Scientist: The target is GTPase IMAP family member 4 from Cyprinoidei, with this sequence: MEAGDFWYHKTPPKYSESEKTFHSPELRIVLLGLSGVGKSATGNLILGRKAFKETRTRVSEIQRGRVEDRIISVVDTPGFFTTELTYEDQQNEIKRSASLCHPGPHVFLLMIDLKNMKEERNLVRKIQDNFGPQAFKFTLVLFIGREQMSNKEWMVFVLSTKFQELVGQCRDKHHEINSINAINPTHITKLLQKIDEIVKQNDDQHYNTDIYLKSPTKVKKSKAKTGRRKGGPKKSTEKETK

The starting design is this minibinder: SSSSSSEIEEIMEQLEKLFKLIRRVFRRIRAAKDSGSDTSDDEEMLRRLQRQAIRLINRMEEVEEEEEQQ

Predicted starting complex, target first:
Amino acid sequence: MEAGDFWYHKTPPKYSESEKTFHSPELRIVLLGLSGVGKSATGNLILGRKAFKETRTRVSEIQRGRVEDRIISVVDTPGFFTTELTYEDQQNEIKRSASLCHPGPHVFLLMIDLKNMKEERNLVRKIQDNFGPQAFKFTLVLFIGREQMSNKEWMVFVLSTKFQELVGQCRDKHHEINSINAINPTHITKLLQKIDEIVKQNDDQHYNTDIYLKSPTKVKKSKAKTGRRKGGPKKSTEKETK
Amino acid sequence: SSSSSSEIEEIMEQLEKLFKLIRRVFRRIRAAKDSGSDTSDDEEMLRRLQRQAIRLINRMEEVEEEEEQQ
């Protein structure tokens, strides 16, 4: 009834909730991992354009794009253990990354380079420290560089205690893709299919950033509500239409 | 040869069963650690299953190498 008001002939009311459901809601993804694992490049491959600079990320940045008739939002983050930020600043930017995806990300992609696997237990601990244990419901472990392993090496790795502990802490959700220089569109399509399976298993829920903001952190105390972050280097959603 | 292809298929079936069992044992170990229960029997079973899977993986590689040399 309210949607049928003809008073404003220039546009009808915005999309009904049924239309949004029919066209699939926005998919919101946060990229996590060590510096140099290829987060920005993977974000560009997901969005199908050069949305992110493929240099070391110092500030979390969100980019959006239409991918196969749906909107996908991707947040790129500073790498875990980067030397370009203080520990505290890195923690703050990683925590802010979930808030960039209002009302919250559907999936955290924890990216692991198979060629340079290190700090796995500390990476999981960082997720828990920054986002709390509920974040693991929304975490997919993404292994990078599958093509650099033989099938034997991969099977041995999957059977290992190291793999099982890492993936088990993320509730047995994992996927693998090639290194950036060996990836093709099929790898991204399959990654998105896996992500869609996870979102459906979660009943289209997203990580609740309000729970995380209530967790005690030294940096997020009373200043979190001041809005003093104006003028921060936030990449606008400029598109590459040219 | 057809007998080599059949052996690879049989090995893959066994590996699939071992993968599922190994994951189930890992889940039990995690649950037991969370509750403070003993994990020694399951950890021994896990090692045994992992060794079995590795032997099958090695055998599959040997069969594939033999086929390439034909």
């Amino acid at each position: 009834m309210e949607a049928g008001d003809f008073w404003y002939h220039k546009t009808p009311p915005k999309y009904s909730e049924s239309e949004k459901t029919f066209h699939s809601p926005e998919l919101r993804i946060v990229l996590l991992g060590l510096s140099g694992v290829g987060k920005s490049a993977t974000g560009n491959l997901i969005l199908g354009r050069k949305a992110f600079k493929e240099t070391r990320t110092r500030v979390s940045e969100i980019q959006r794009g239409r991918v196969e008739d749906r909107i996908i939002s991707v947040v790129d983050t500073p790498g875990f253990f980067t030397t370009e930020l203080t520990y505290e600043d890195q923690q703050n930017e990683i925590k802010r990354s979930a808030s960039l995806c209002h009302p919250g990300p559907h999936v955290f992609l924890l990216m692991i380079d198979l060629k340079n696997m290190k700090e796995e237990r500390n990476l999981v601990r960082k997720i828990q420290d920054n986002f709390g244990p509920q974040a693991f419901k929304f975490t997919l472990v993404l292994f990078i560089g599958r093509e650099q392993m033989s099938n034997k090496e991969w099977m041995v790795f999957v059977l290992s205690t190291k793999f099982q502990e890492l993936v088990g802490q993320c509730r047995d959700k994992h996927h693998e893709i090639n290194s950036i220089n060996a990836i093709n569109p099929t790898h991204i399509t399959k990654l998105l299919q896996k992500i869609d399976e996870i979102v459906k298993q979660n009943d289209d829920q997203h990580y609740n950033t309000d729970i995380y903001l209530k967790s005690p952190t030294k940096v997020k105390k009373s200043k979190a509500k001041t809005g003093r972050r104006k003028g921060g280097p936030k990449k606008s959603t400029e598109k590459e239409t040219k | 040869s057809s007998s080599s292809s059949s052996e690879i298929e049989e090995i893959m079936e066994q590996l699939e069963k071992l993968f599922k069992l190994i994951r189930r044992v890992f889940r039990r170990i995690r649950a037991a650690k969370d509750s403070g229960s003993d994990t020694s029997d399951d950890e021994e079973m896990l090692r045994r299953l992992q060794r079995q899977a590795i032997r099958l993986i090695n055998r599959m590689e040997e069969v594939e190498e033999e086929e390439e040399q034909q």

Colleague: Every structure and every effect on binding here is a computed prediction, not a measurement.

Scientist: What does R27→H + I57→V do to the binder?

Colleague: The modelled interaction gets stronger. In the binder's first helix, R27 forms a salt bridge with target D172, whereas H27 hydrogen-bonds to it and rests against G168. In the second helix, the smaller V57 keeps isoleucine's contacts with target K152 and M155. Binder I22 also reaches target Q164, while F19 loses L159 and R30 stops lying against G168. The shorter side chains may let the helices settle better, though neither can be credited alone. This variant becomes the reference, the design that new substitutions are made on and compared with.

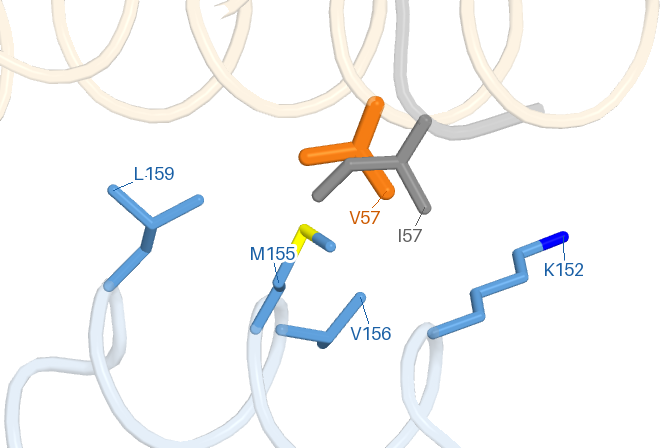
I57→V beside target K152, M155, V156 and L159, with the old side chain gray, the new one orange and target residues blue. Dashes in these pictures mark polar contacts in a single prediction; the description keeps to bonds found in a majority of the models.

Scientist: What about I22→F + F26→E?

Colleague: That is predicted to impair binding severely. In the reference, binder I22 and F26 both lean on target Q164, and F26 also covers E165. The variant cannot be placed reliably, so its contacts are unknown. Plausibly, trading an aromatic ring for a carboxylate beside E165 brings repulsion, and the bulkier F22 may crowd the site. The reference stays.

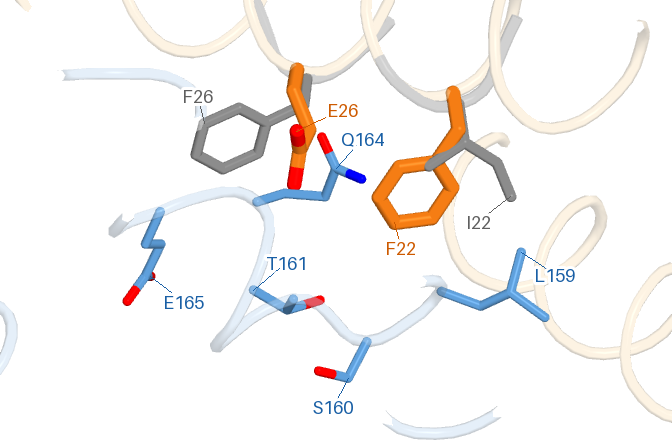
I22→F + F26→E laid onto the reference pose, near target L159, Q164 and E165.

Scientist: And E10→Q + V57→A?

Colleague: The modelled interaction gets much weaker. Binder position 10 has no lasting target contact either way. Valine at 57 sits against target K152 and M155, but alanine only grazes K152 and V156. F19 regains L159, and H27 loses G168. I suspect a methyl group is too small to fill the space, although E10→Q is not ruled out.

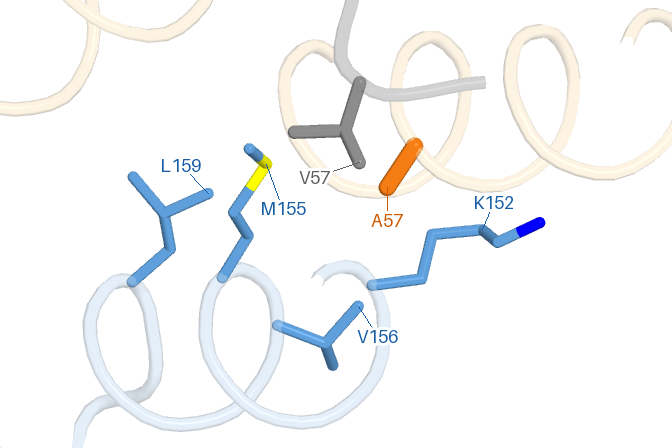
V57→A with target K152, M155, V156 and L159.

Scientist: How does S6→E + R30→K fare?

Colleague: It is computed to be unfavorable. Neither residue at binder position 6 engages the target steadily. R30 hydrogen-bonds to target Q169 and the backbone of G168, and lies along Q169, while lysine merely brushes Q169. Binder M12 picks up target M155, but the charge-preserving swap seems to miss arginine's reach and its spread of hydrogen-bond donors.

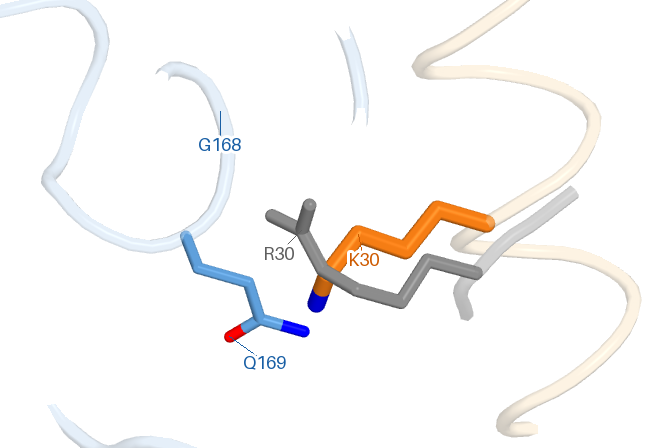
R30→K next to target G168 and Q169.

Scientist: What happens with F26→V + E61→R?

Colleague: Predicted binding diminishes sharply, and no dependable pose emerges. Valine probably cannot cover target Q164 and E165 as the ring of F26 does. On the second helix, binder E61 lies against target K152 and forms a salt bridge with it, so arginine would bring like charges together. Either substitution could be responsible.

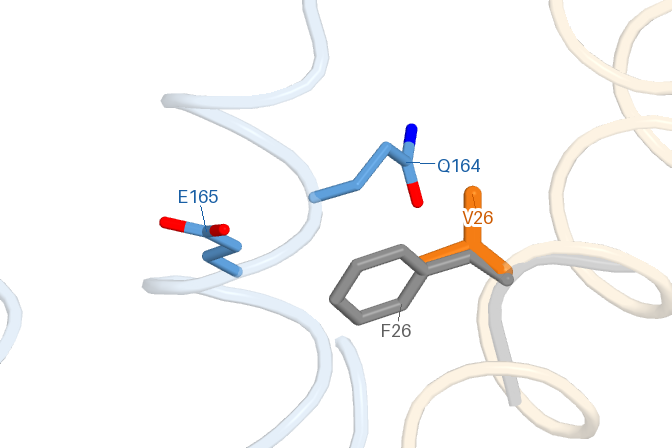
F26→V laid onto the reference pose, by target Q164 and E165.

Scientist: And Q50→A?

Colleague: By itself, it is predicted to impair binding greatly. Binder Q50, in the second helix, hydrogen-bonds to target T161 and the backbone of L159. Alanine's side chain can do neither, and the model no longer settles on an arrangement. Those bonds likely fix the helix in register.

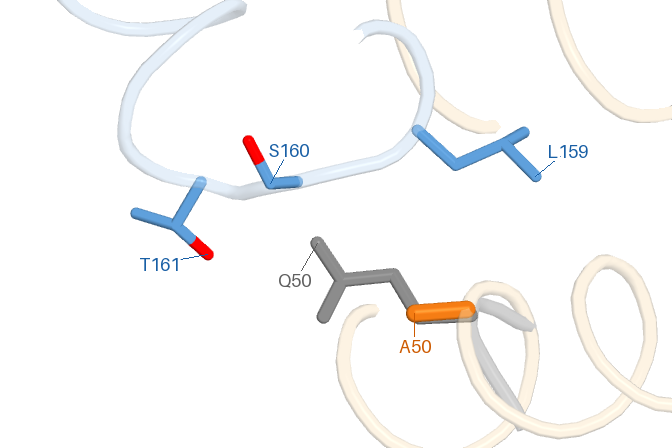
Q50→A laid onto the reference pose, with target L159, S160 and T161.

Scientist: What comes of R30→H + E61→Q?

Colleague: The modelled interaction weakens. Binder H30 still touches target Q169 but lacks arginine's hydrogen bonds to it and to G168. Likewise, Q61 stays against target K152 without the salt bridge. Both positions keep their contact and lose their polar pairing, which suggests that occupying the space is not enough.

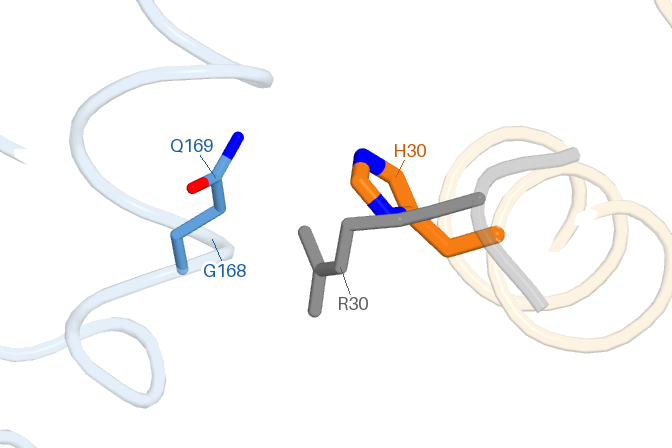
R30→H beside target G168 and Q169.

Scientist: How about F19→E + I22→N?

Colleague: That is computed to be highly unfavorable. Binder E19 still meets target V158, as F19 does, but it puts a charge against a nonpolar side chain. N22 trades isoleucine's contact with Q164 for contact with L159 and a hydrogen bond to its backbone. The binder shifts: L15 gains target M155, M60 loses it, and H27 leaves G168. The new bond apparently cannot repay the loss of hydrophobic surface.

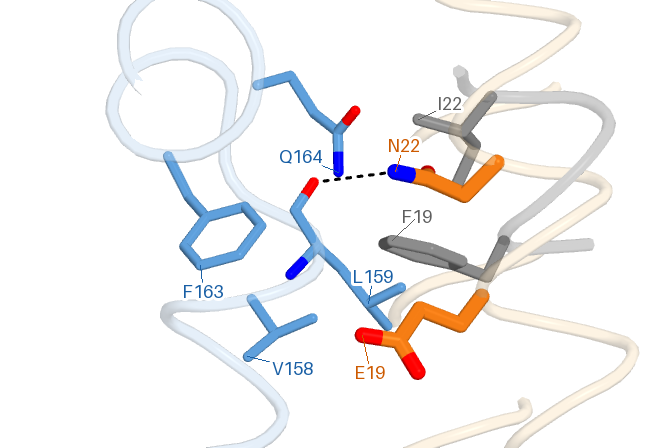
F19→E + I22→N among target V158, L159, F163 and Q164.

Scientist: What does L46→E + A53→I give?

Colleague: A large drop in predicted binding, with no trustworthy placement. Binder L46 only skims target T161, while A53 sits directly against L159. Where an alanine already makes contact, a branched isoleucine may wedge the helices apart. The new charge at 46 could also contribute.

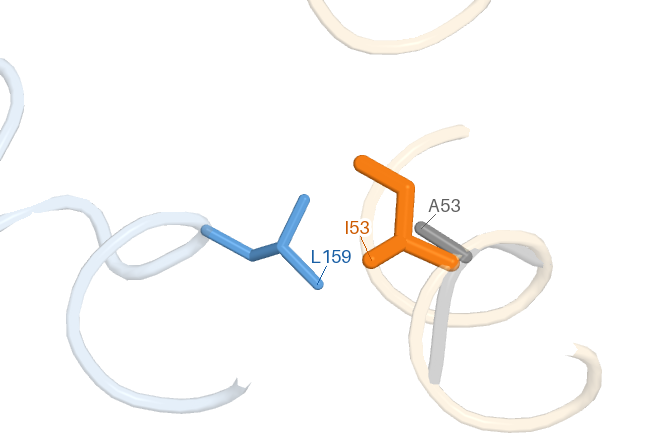
A53→I laid onto the reference pose, facing target L159.

Scientist: And F19→Y + V57→R?

Colleague: The modelled interaction gets far weaker, and the binder's position becomes uncertain. Tyrosine adds a hydroxyl to the ring that meets target V158. Arginine puts a long, positive side chain where valine fits against M155 and the positive K152. Both add polarity where nonpolar contacts may be preferred.

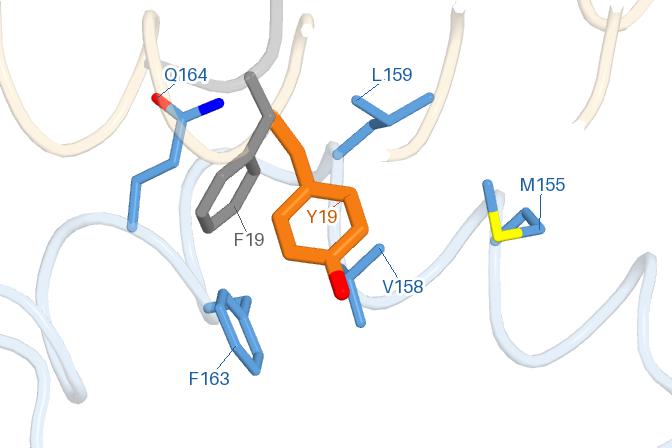
F19→Y with target M155, V158, L159, F163 and Q164.

Scientist: What is the effect of N58→Q?

Colleague: It is predicted to diminish binding markedly. Binder N58 hydrogen-bonds to target K152, but glutamine holds no steady contact. The pose moves, with F19 gaining L159 and H27 losing G168. Since the amide is the same and only a methylene is added, the bond seems to depend on exact side-chain length.

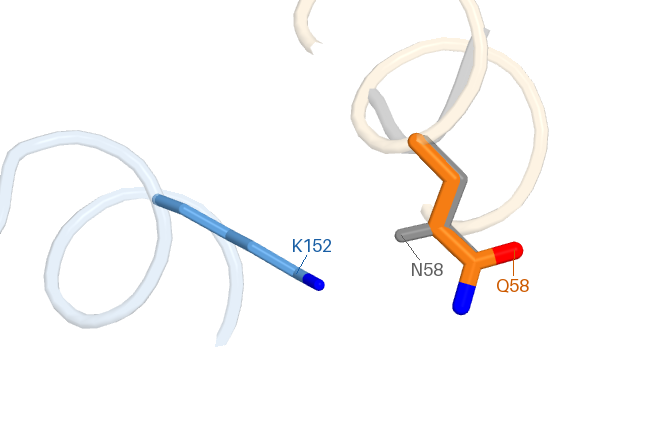
N58→Q near target K152, with the reference binder laid onto the new pose.

Scientist: How does I22→R do?

Colleague: It is computed to be strongly unfavorable. Binder I22 rests on target Q164, and with arginine there is no credible pose to inspect. Together with the phenylalanine and asparagine variants, this suggests a preference for a compact hydrophobic side chain, though only arginine is tested alone.

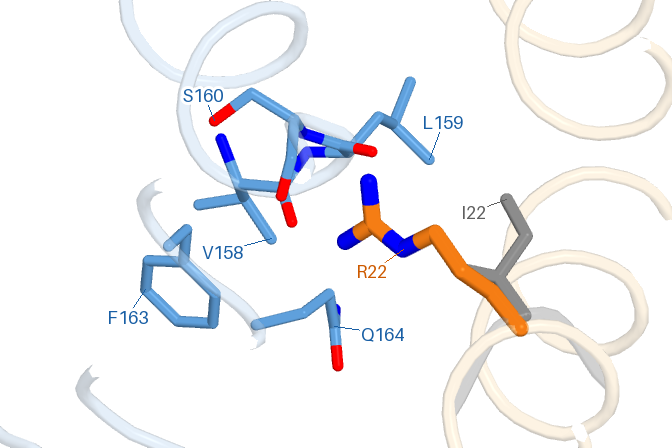
I22→R laid onto the reference pose, around target V158, L159 and Q164.

Scientist: What about F19→M + V57→M?

Colleague: Modelled binding falls steeply, leaving the docking unresolved. Both methionines are hydrophobic, so nonpolar character alone appears insufficient. Target V158 may need the flat ring of F19, or K152 and M155 may suit a short, branched residue at 57 better than a long, flexible one.

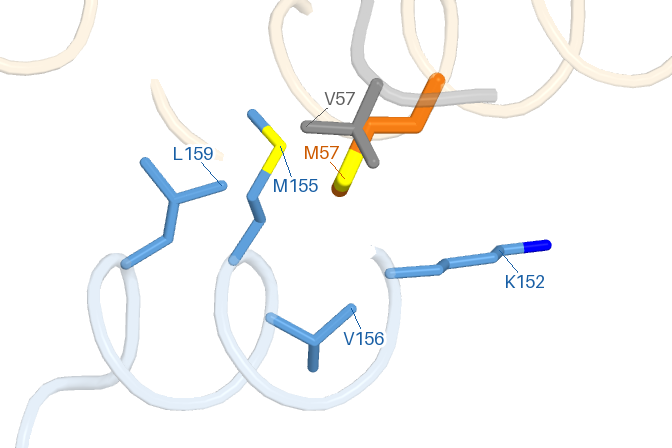
V57→M alongside target K152, M155, V156 and L159.

Scientist: And R24→D?

Colleague: This is predicted to boost binding. Position 24, in the binder's first helix, has no stable target contact before or after. Elsewhere, binder M12 gains target M155, and R23 loses its salt bridge to D172 while still touching it. These contacts don't explain the gain, which might come indirectly from changing the charge of an arginine-rich stretch. The variant becomes the reference, keeping H27 and V57.

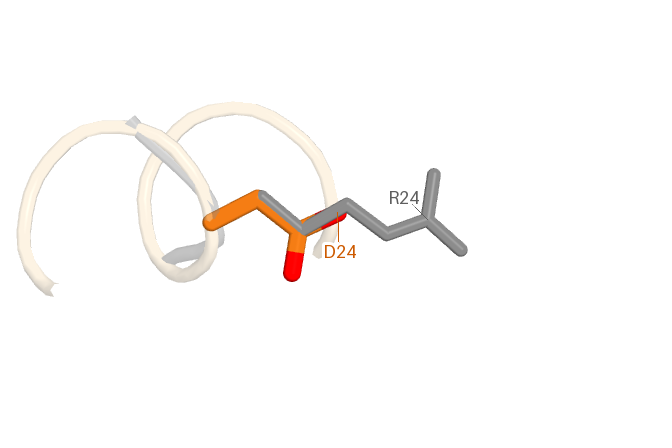
R24→D, with the previous reference laid onto the new pose and no target residue close enough to draw.

Scientist: What does F26→V + E61→R do on this reference?

Colleague: Again the modelled interaction is much weaker, with no reliable pose. The pair still removes the ring from target Q164 and E165 and the acidic partner from K152, and D24 does not rescue it.

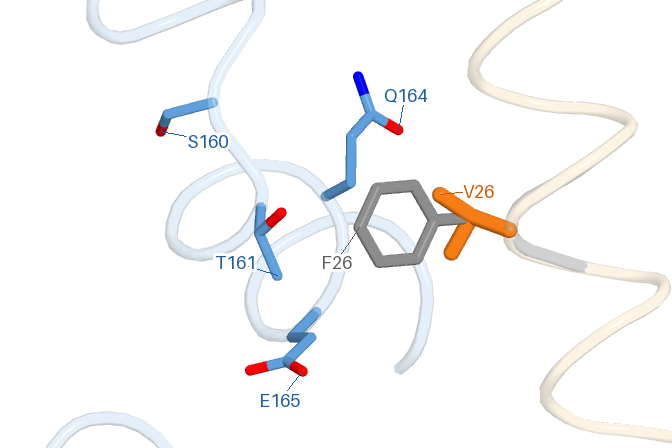
F26→V laid onto the reference pose, near target T161, Q164 and E165.

Scientist: And R23→I + E61→R?

Colleague: It is predicted to impair binding heavily, and the complex is poorly defined. Binder R23 lies against target D172, an acid that isoleucine would complement poorly. Every variant carrying R61 fares badly, consistent with repulsion from target K152, but that substitution never appears alone.

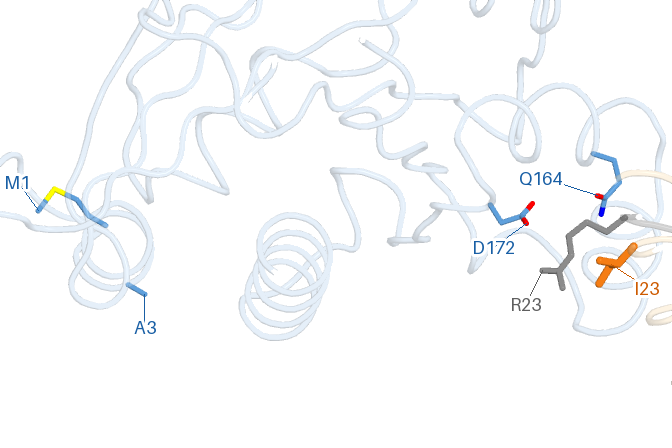
R23→I with target A3, Q164 and D172.

Scientist: How does D34→R + M60→L turn out?

Colleague: The modelled interaction strengthens. Binder position 34 stays clear of steady contact, and L60 rests on target M155 just as methionine does. Binder L15 gains target W7, while M12 leaves M155 and R30 stops lying along Q169. Leucine may offer a firmer hydrophobic surface, but its effect cannot be separated from the charge reversal at 34. Both are kept.

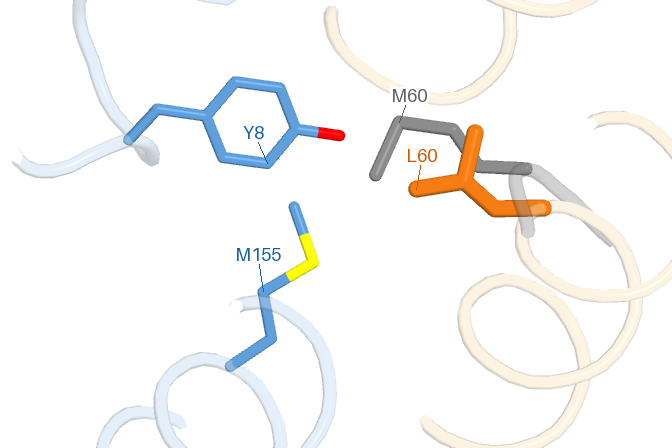
M60→L beside target Y8 and M155.

Scientist: Which design is best overall?

Colleague: That one, carrying R24→D + R27→H + D34→R + I57→V + M60→L. It is predicted to bind far better than the starting design, and its interface is modelled with confidence.

Its sequence is: SSSSSSEIEEIMEQLEKLFKLIRDVFHRIRAAKRSGSDTSDDEEMLRRLQRQAIRLVNRLEEVEEEEEQQ

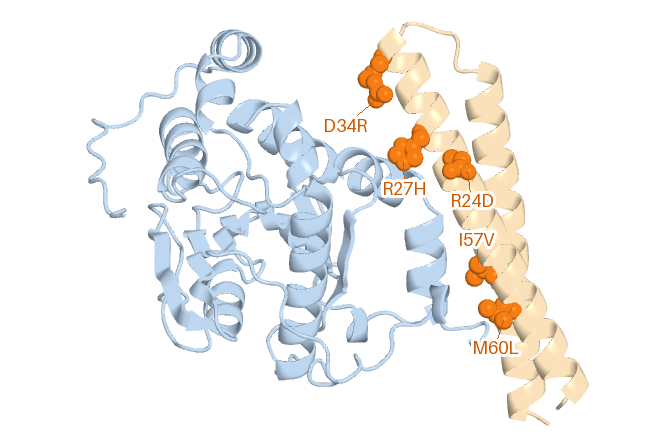
The final complex, with the target pale blue, the binder pale orange and side chains that differ from the start as orange spheres.

Scientist: So what does this target want from a binder?

Colleague: The predictions favor two helices lying along the target's surface from K152 to D172, with a hydrophobic center. In the final model, binder F19 nestles among target F6, W7, V158, L159 and F163, with M12 and L15 also meeting W7. The preferred fit has a compact I22 at Q164, an aromatic F26 over Q164 and E165, a small A53 against L159, and branched V57 and L60 on M155.

Around that center, they favor precise polar partners: Q50 for T161 and the L159 backbone, N58 and an acidic E61 for K152, R30 for the G168 backbone, and H27 and R23 by D172. Noncontacting position 24 also does better as aspartate than as arginine.

The clearest things to avoid, each shown by a single substitution, are alanine at 50, glutamine at 58 and arginine at 22. Paired substitutions argue more tentatively against replacing F19, F26 or R30, enlarging A53, making 57 tiny or long, and facing target K152 with a positive charge.